A nanobody against the Paracoccus MmcQ/YjbR family DNA-binding protein

The target was an MmcQ/YjbR family DNA-binding protein from Paracoccus.

Target sequence: MTPPLKQDLVSAKRDWHFHSMSRELVNDLCARQPGAAWSDPWGEGHDCWKVGGKIFALIGAASETVSVKTASPEMAELLIQTGVAERAKYLHRSWVAVPLDSAPDELLHRIRASYKLIRDKLPKRLRDGLELS

Starting nanobody, numbered sequentially along the chain: QVQLQESGGGLVQPGGSLRLSCAASGRTSNIYSASWFRQAPGKEREFVAVALVKSGSTFYADSVQGRFTVSRDDAKNTVYLQMNSLKPEDTAVYYCAILSIRPDRTTQSYWGQGTQVTVSA

Here is the predicted structure of the unmutated complex.
């Protein structure tokens, strides 16, 4: 018997939301980056993805976007102007917020780009360890 | 520790079908997803398909959407990739991968050795 469509199940179990399916995909794409580490730093349902202790992707608790770093504030503005992304509130101007329901290839591209920017600035000892992951 | 063994690759004509298998052995607890990637000569390894364990949802690269189907048989610890309507562009070594999350919340990927798929007339 399938569970009923109760409001308490929707609010209590993030796993059943349709946008949760998009969020689950995005989390998988983040998780596959070498050396990725997940956390929920405020315990409120955030998905925070780090490499070498630095954030490369962040999904807010009720968010319909994933925040990722771009190469520059100018690149971020271009992505926003072309409709690929939105402004990432409360983050540096080089970050953008990409809709979770974007095409999987677009999501992967944006996540990989952010990951590489963050990884490339890590100390060599941390970068070297990532090749084994 | 997880070991993965792919099988089912081979030579097939355009329009043909193949079914790849990936048998997992060892400890398979805390698995987040099972996926397929492929790598053609001179190109980066690219995403093909993923089966997400918690929801059961599947997602595909745009280039294979509607032609490939990923599935799992948990009783056999096996992941499958059904490949239909194959094109020469699908020629690659196909790798299966399993993603898990360690107790310290870092991720760990396990990869198979790959199986060659060649699509040519």

Every structure and binding outcome here came from prediction, and nothing was measured.

The binder mutation T106R, in CDR3, was likely a wash. Threonine had rested against the target's A37, while arginine only grazed target G35, A36 and A37. The pose shifted, and binder K54 lost its salt bridge to target D15. The starting design remained the best design so far.

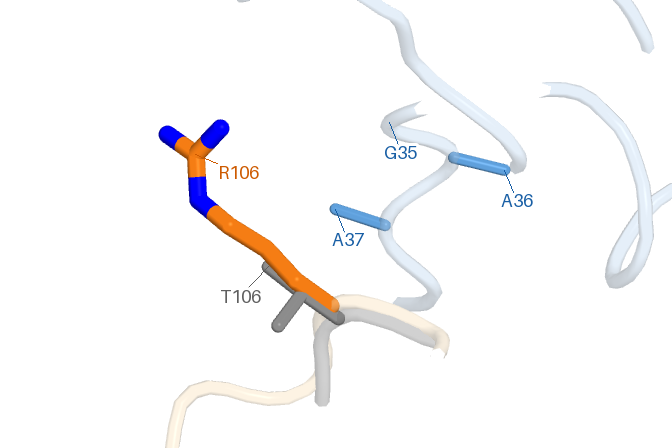
T106R beside target G35, A36 and A37, with the old side chain gray, the new one orange and the target's residues blue. Here and below, any dashes link polar atoms that lie close in one sampled model; the discussion ignores those that don't recur across predictions.

The mutant with S33Y in CDR1 and R105K in CDR3 was predicted to bind far less tightly than the best design so far. Binder S33 had hydrogen-bonded to target D28, and R105 had lain against target W38, pairing backbone to backbone. The mutant could not be placed reliably, so there were no new contacts to show which mutation did the harm.

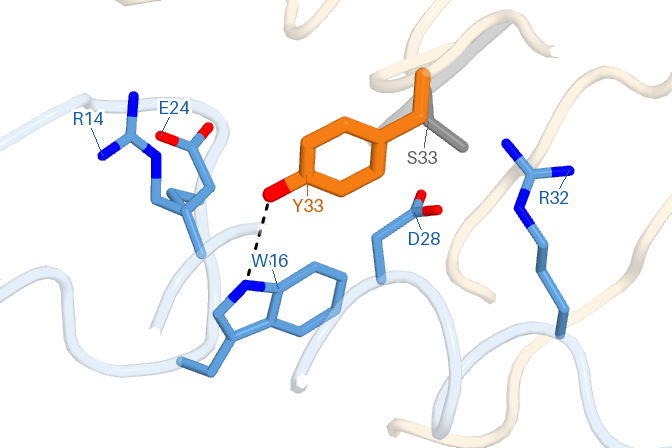
S33Y with target R14, W16, E24, D28 and R32.

K54R, in CDR2, made a stronger predicted binder of the target. Arginine kept the salt bridge that lysine had made with target D15. It also hydrogen-bonded to the backbone of target W16, leaned on F18 and bonded to E24 through its own backbone. Its broad, flat guanidinium group probably suited this mix of polar and aromatic partners. K54R was carried forward.

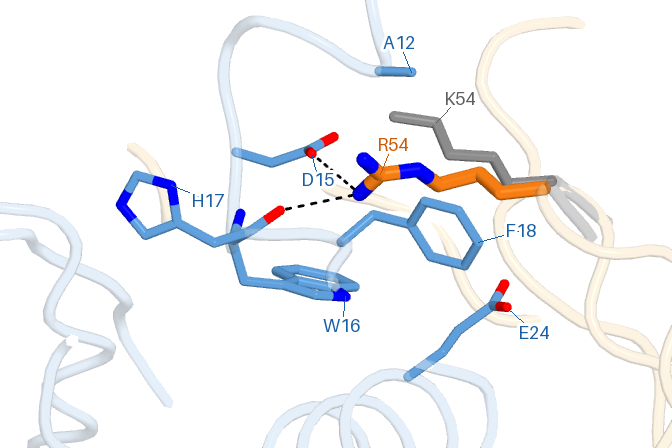
K54R with target D15, W16, F18 and E24, the old binder laid onto the new pose.

With S29Q and Y32T in CDR1 and R102L in CDR3, the binder's modelled hold on the target was stronger. The backbone of Q29 bonded to target D8, where serine had had no stable partner. Binder T32 kept the tyrosine's contact with target W16 but gave up its hydrogen bond and packing with D15. Position 102 made no lasting contact in either form. This mutant could not assign the credit, and all three mutations were carried forward.

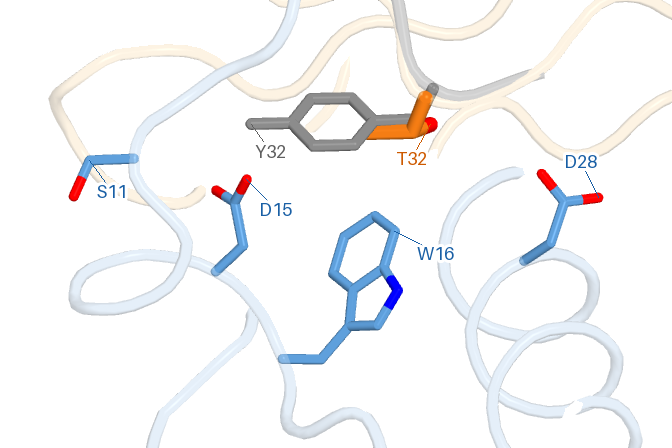
Y32T with target S11, D15, W16 and D28.

Next came L52N, S57I and F59I, all in CDR2. Predicted binding was greatly diminished. Binder L52 had lain across target E24, L25 and D28, whereas asparagine offered only a hydrogen bond to E24. Binder I57 still met target M21, and I59 kept M21 and L25 but fell short of P104. The pose moved, taking binder T32 and R54 off target W16. Reduced nonpolar coverage of the target's helix was a plausible cause.

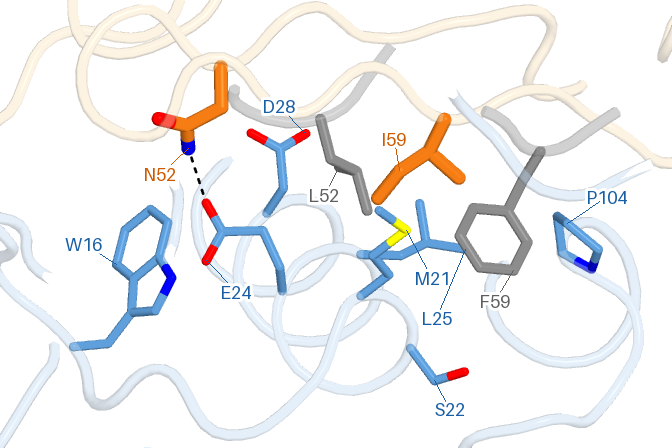
F59I and L52N with target M21, E24, L25, D28 and P104.

The combination of I31V and T32Y in CDR1 with S109D in CDR3 was likely a setback. Valine lost the isoleucine's contact with target L5, although tyrosine regained its hydrogen bond to target D15 and aspartate formed a salt bridge with target R32. As the binder shifted, its R105 and T107 lost their backbone pairing with target W38 and A36. The new polar contacts apparently did not repay those losses.

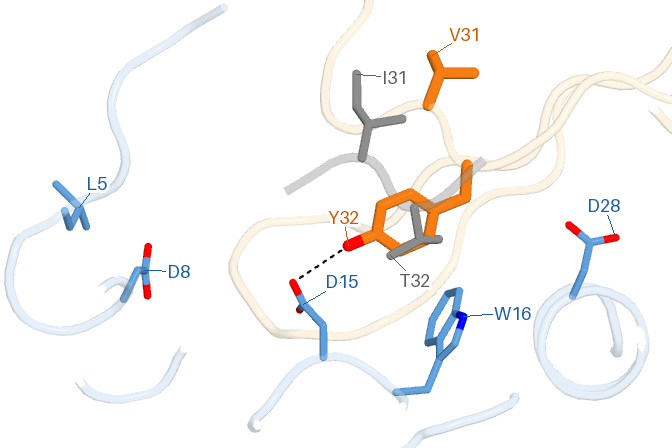
T32Y and I31V with target L5, D8, D15 and W16.

The mutant carrying G26T in CDR1 with T107R and S109R in CDR3 was expected to bind far less tightly than the best design so far. Binder T107 had fitted against target A31 and W49 and bonded to the backbone of A31 and A36. Binder S109 had only brushed target R32, and G26 had had no regular partner. No trustworthy pose emerged, so crowding at 107 and charge repulsion at 109 remained guesses.

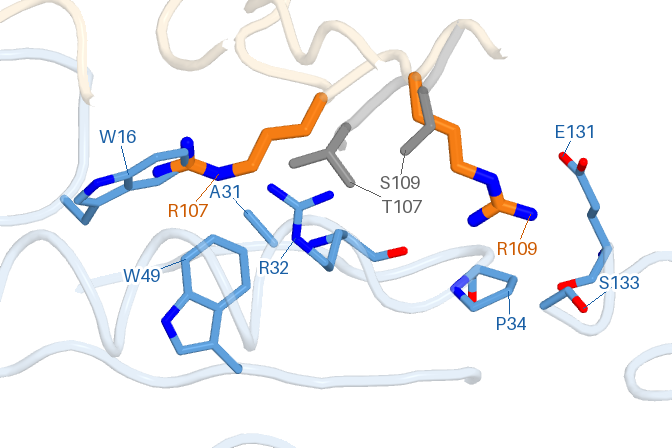
T107R and S109R with target A31, R32 and W49, the mutant laid onto the earlier design's pose.

S57A in CDR2 together with P103S in CDR3 gave a stronger predicted binder. Alanine touched target M21 as serine had. Binder S103 settled against target R14 and bonded to it through the backbone, where proline had made no consistent contact. Farther away, the binder engaged the target's N-terminal tail, with V2 on target L5, S25 on target P3 and G26 paired with the backbone of target K6. Removing proline may have let CDR3 adjust, but neither mutation was tested alone. Both were carried forward.

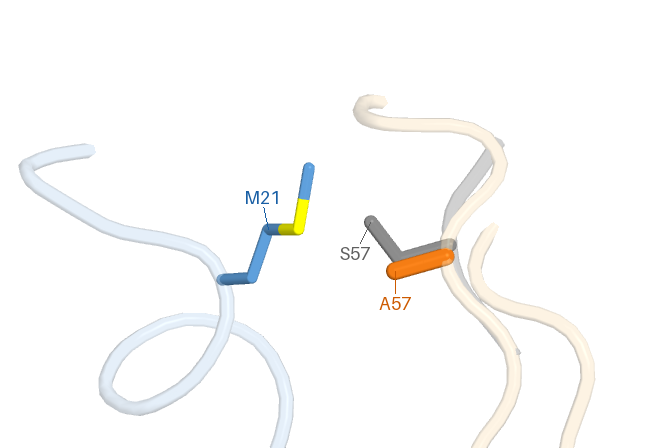
S57A with target M21.

In the mutant with T32Y, S55N and S109N, the binder's computed hold was far weaker. Binder S55, in CDR2, had touched target F18 and gripped E24 through both side chain and backbone, while asparagine kept only a side-chain bond to E24. Binder Y32 lost the contact with target W16, and N109 bonded to the backbone of target R32. The pose changed, and the tail contacts of binder V2, S25 and G26 disappeared.

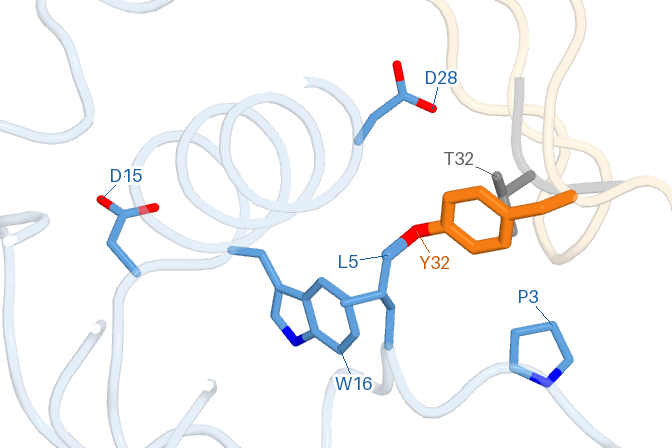
T32Y with target P3, L5, D15, W16 and D28.

T32Y and S55N were then examined as a pair. Predicted binding fell sharply. Binder Y32 lay against target D28 instead of W16, and N55 scarcely reached target E24. In the shifted pose, binder R54 gained a salt bridge to E24, but the same tail contacts were lost. A large setback therefore did not require S109N.

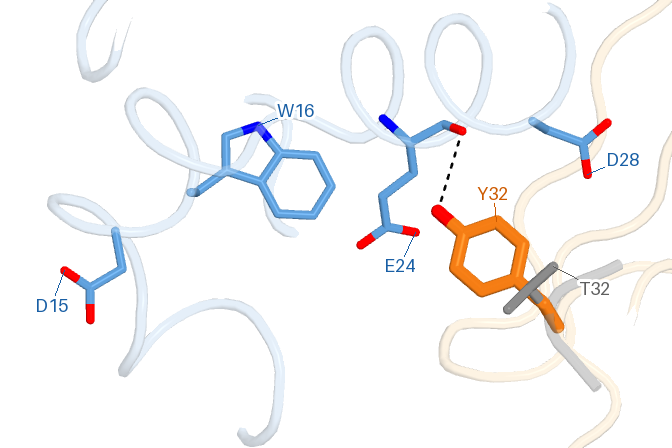
T32Y with target D15, W16, E24 and D28.

F59I with S109N was likely a setback. The phenylalanine ring had spanned target M21, L25 and P104, whereas isoleucine reached only L25. Binder N109 formed hydrogen bonds with target R32, and framework E44 gained a salt bridge to target R112. However, binder E46 approached the like-charged target D105, and V2, S25 and G26 left the tail. The smaller side chain at 59 may have cost more than the polar additions returned.

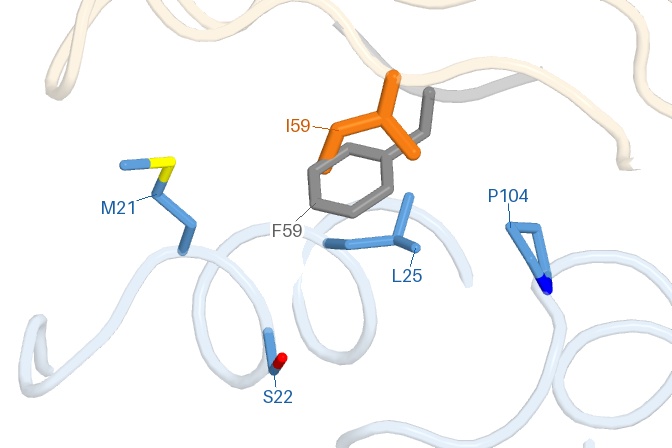
F59I with target M21, S22, L25 and P104.

The mutant with T32Y alone was predicted to bind less tightly than the best design so far. Tyrosine kept the contact with target W16 and added packing and a hydrogen bond with D15, yet binder V2, S25 and G26 again released the tail. This isolated a preference for threonine, perhaps because the smaller residue let CDR1 sit better along the tail.

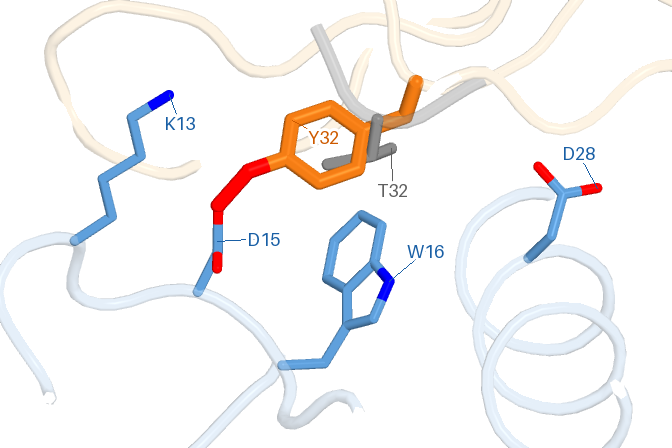
T32Y with target K13, D15, W16 and D28.

T28S and I31P in CDR1, combined with R54I, made a weaker predicted binder. Binder T28 had paired with the backbone of target K6 and D8, and I31 had held target L5 and Q7. Neither replacement kept a stable contact, and the neighboring tail contacts went too. Binder I54 touched target A12 and F18 but lost the bond to the W16 backbone. Proline may have distorted CDR1, though its effect was not separated from the others.

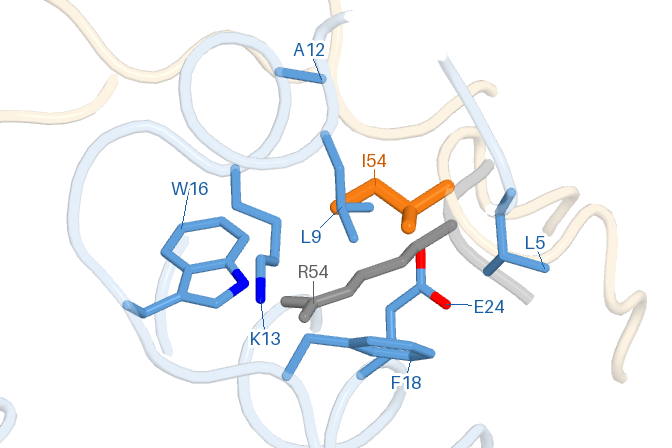
R54I with target A12, W16, F18 and E24.

With S55N alone, the binder's modelled hold was far weaker. Serine's hydrogen bonds to target E24 and its contact with F18 gave way to a glancing touch on M21. Binder R54 traded its backbone bond to target E24 for a salt bridge, L52 came off target L25, and F59 came off target P104. Asparagine seemed too large for this snug polar site, and it could have accounted for much of the loss in the earlier mutants that contained it.

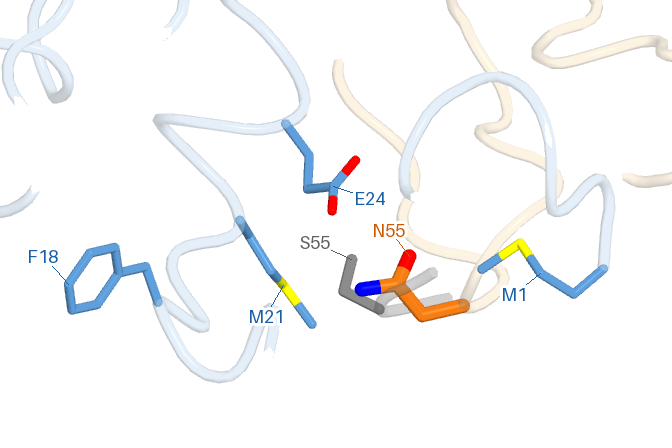
S55N with target F18, M21 and E24.

R54K, F59W and T107A were examined together. Computed binding was greatly reduced. Tryptophan kept the phenylalanine's partners and added target S22, but lysine lost the bond to the backbone of target W16. Alanine gave up the threonine's hold on target A31 and W49 and touched W16 instead. The binder shifted, and V2, S25 and G26 lost the tail. With those other losses, the result did not settle whether tryptophan suited position 59.

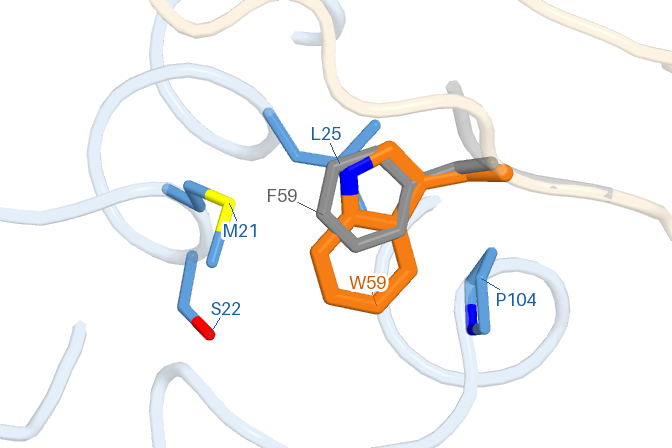
F59W with target M21, S22, L25 and P104.

T32Y with F59I was likely a setback. Tyrosine again added contact with target D15, while isoleucine kept target M21 and L25 but missed P104. Binder E44 paired with target R112, binder E46 neared target D105, and the same tail contacts were lost. Since T32Y had been unfavorable alone, the share due to F59I was unclear.

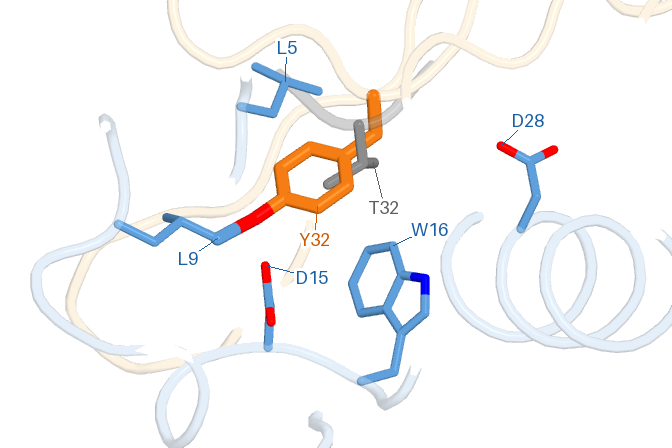
T32Y with target L5, L9, D15, W16 and D28.

The mutant with R27P and S33D in CDR1 and L99W in CDR3 was predicted to bind far less tightly than the best design so far. Proline removed the arginine's contact with target K6 and its salt bridge to D8. Binder S33 had hydrogen-bonded to target D28 and R32, while aspartate gained a salt bridge to R14 but sat near the acidic E24 and D28. Tryptophan reached target R14 and W16 but left A31, which leucine had covered. Charge repulsion, added bulk and a loosened tail could all have contributed to the altered pose and the loss.

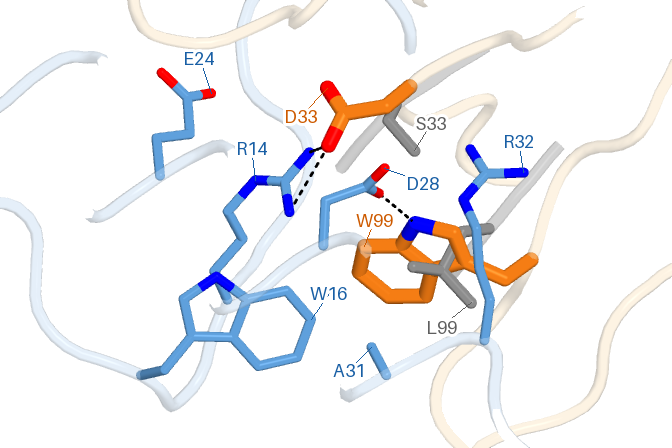
L99W and S33D with target R14, W16, E24, D28, A31 and R32.

The best design overall carried S29Q, Y32T, K54R, S57A, R102L and P103S. It was predicted to bind far better than the starting nanobody, and its interface was modelled with confidence.

Final sequence: QVQLQESGGGLVQPGGSLRLSCAASGRTQNITSASWFRQAPGKEREFVAVALVRSGATFYADSVQGRFTVSRDDAKNTVYLQMNSLKPEDTAVYYCAILSILSDRTTQSYWGQGTQVTVSA

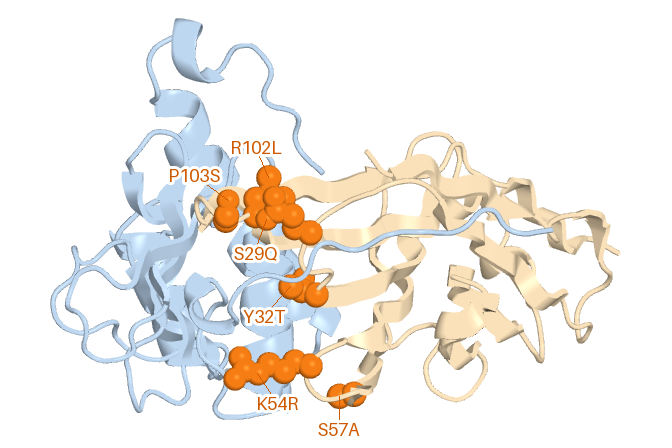
The whole final complex, with the target pale blue, the binder pale orange and the side chains that differ from the start as orange spheres.

The predictions favored a binder that held the target's N-terminal tail as well as its helical surface from M21 to R32. Along the tail, binder G26 and T28 supplied backbone pairing, R27 a positive charge for target D8, and V2 and I31 nonpolar contact with target L5. The clearest side-chain preferences came from single mutations of the binder: threonine over tyrosine at 32 beside target W16, arginine over lysine at 54 beside target W16 and F18, and serine over asparagine at 55 against target E24.

Less directly, the combined mutants favored nonpolar binder residues over the helix, namely L52, L99 and an aromatic F59. They also favored a small, neutral hydrogen-bonding residue at binder position 33, facing target D28 and R32, and threonine at 107, against target A31 and W49. The predictions argued against enlarging binder position 55 and, more tentatively, against bulk or negative charge at 33, proline at 27 or 31, and replacing T107. An added hydrogen bond or salt bridge was generally a poor trade when the binder lost tail contacts or CDR3 backbone pairing along with it.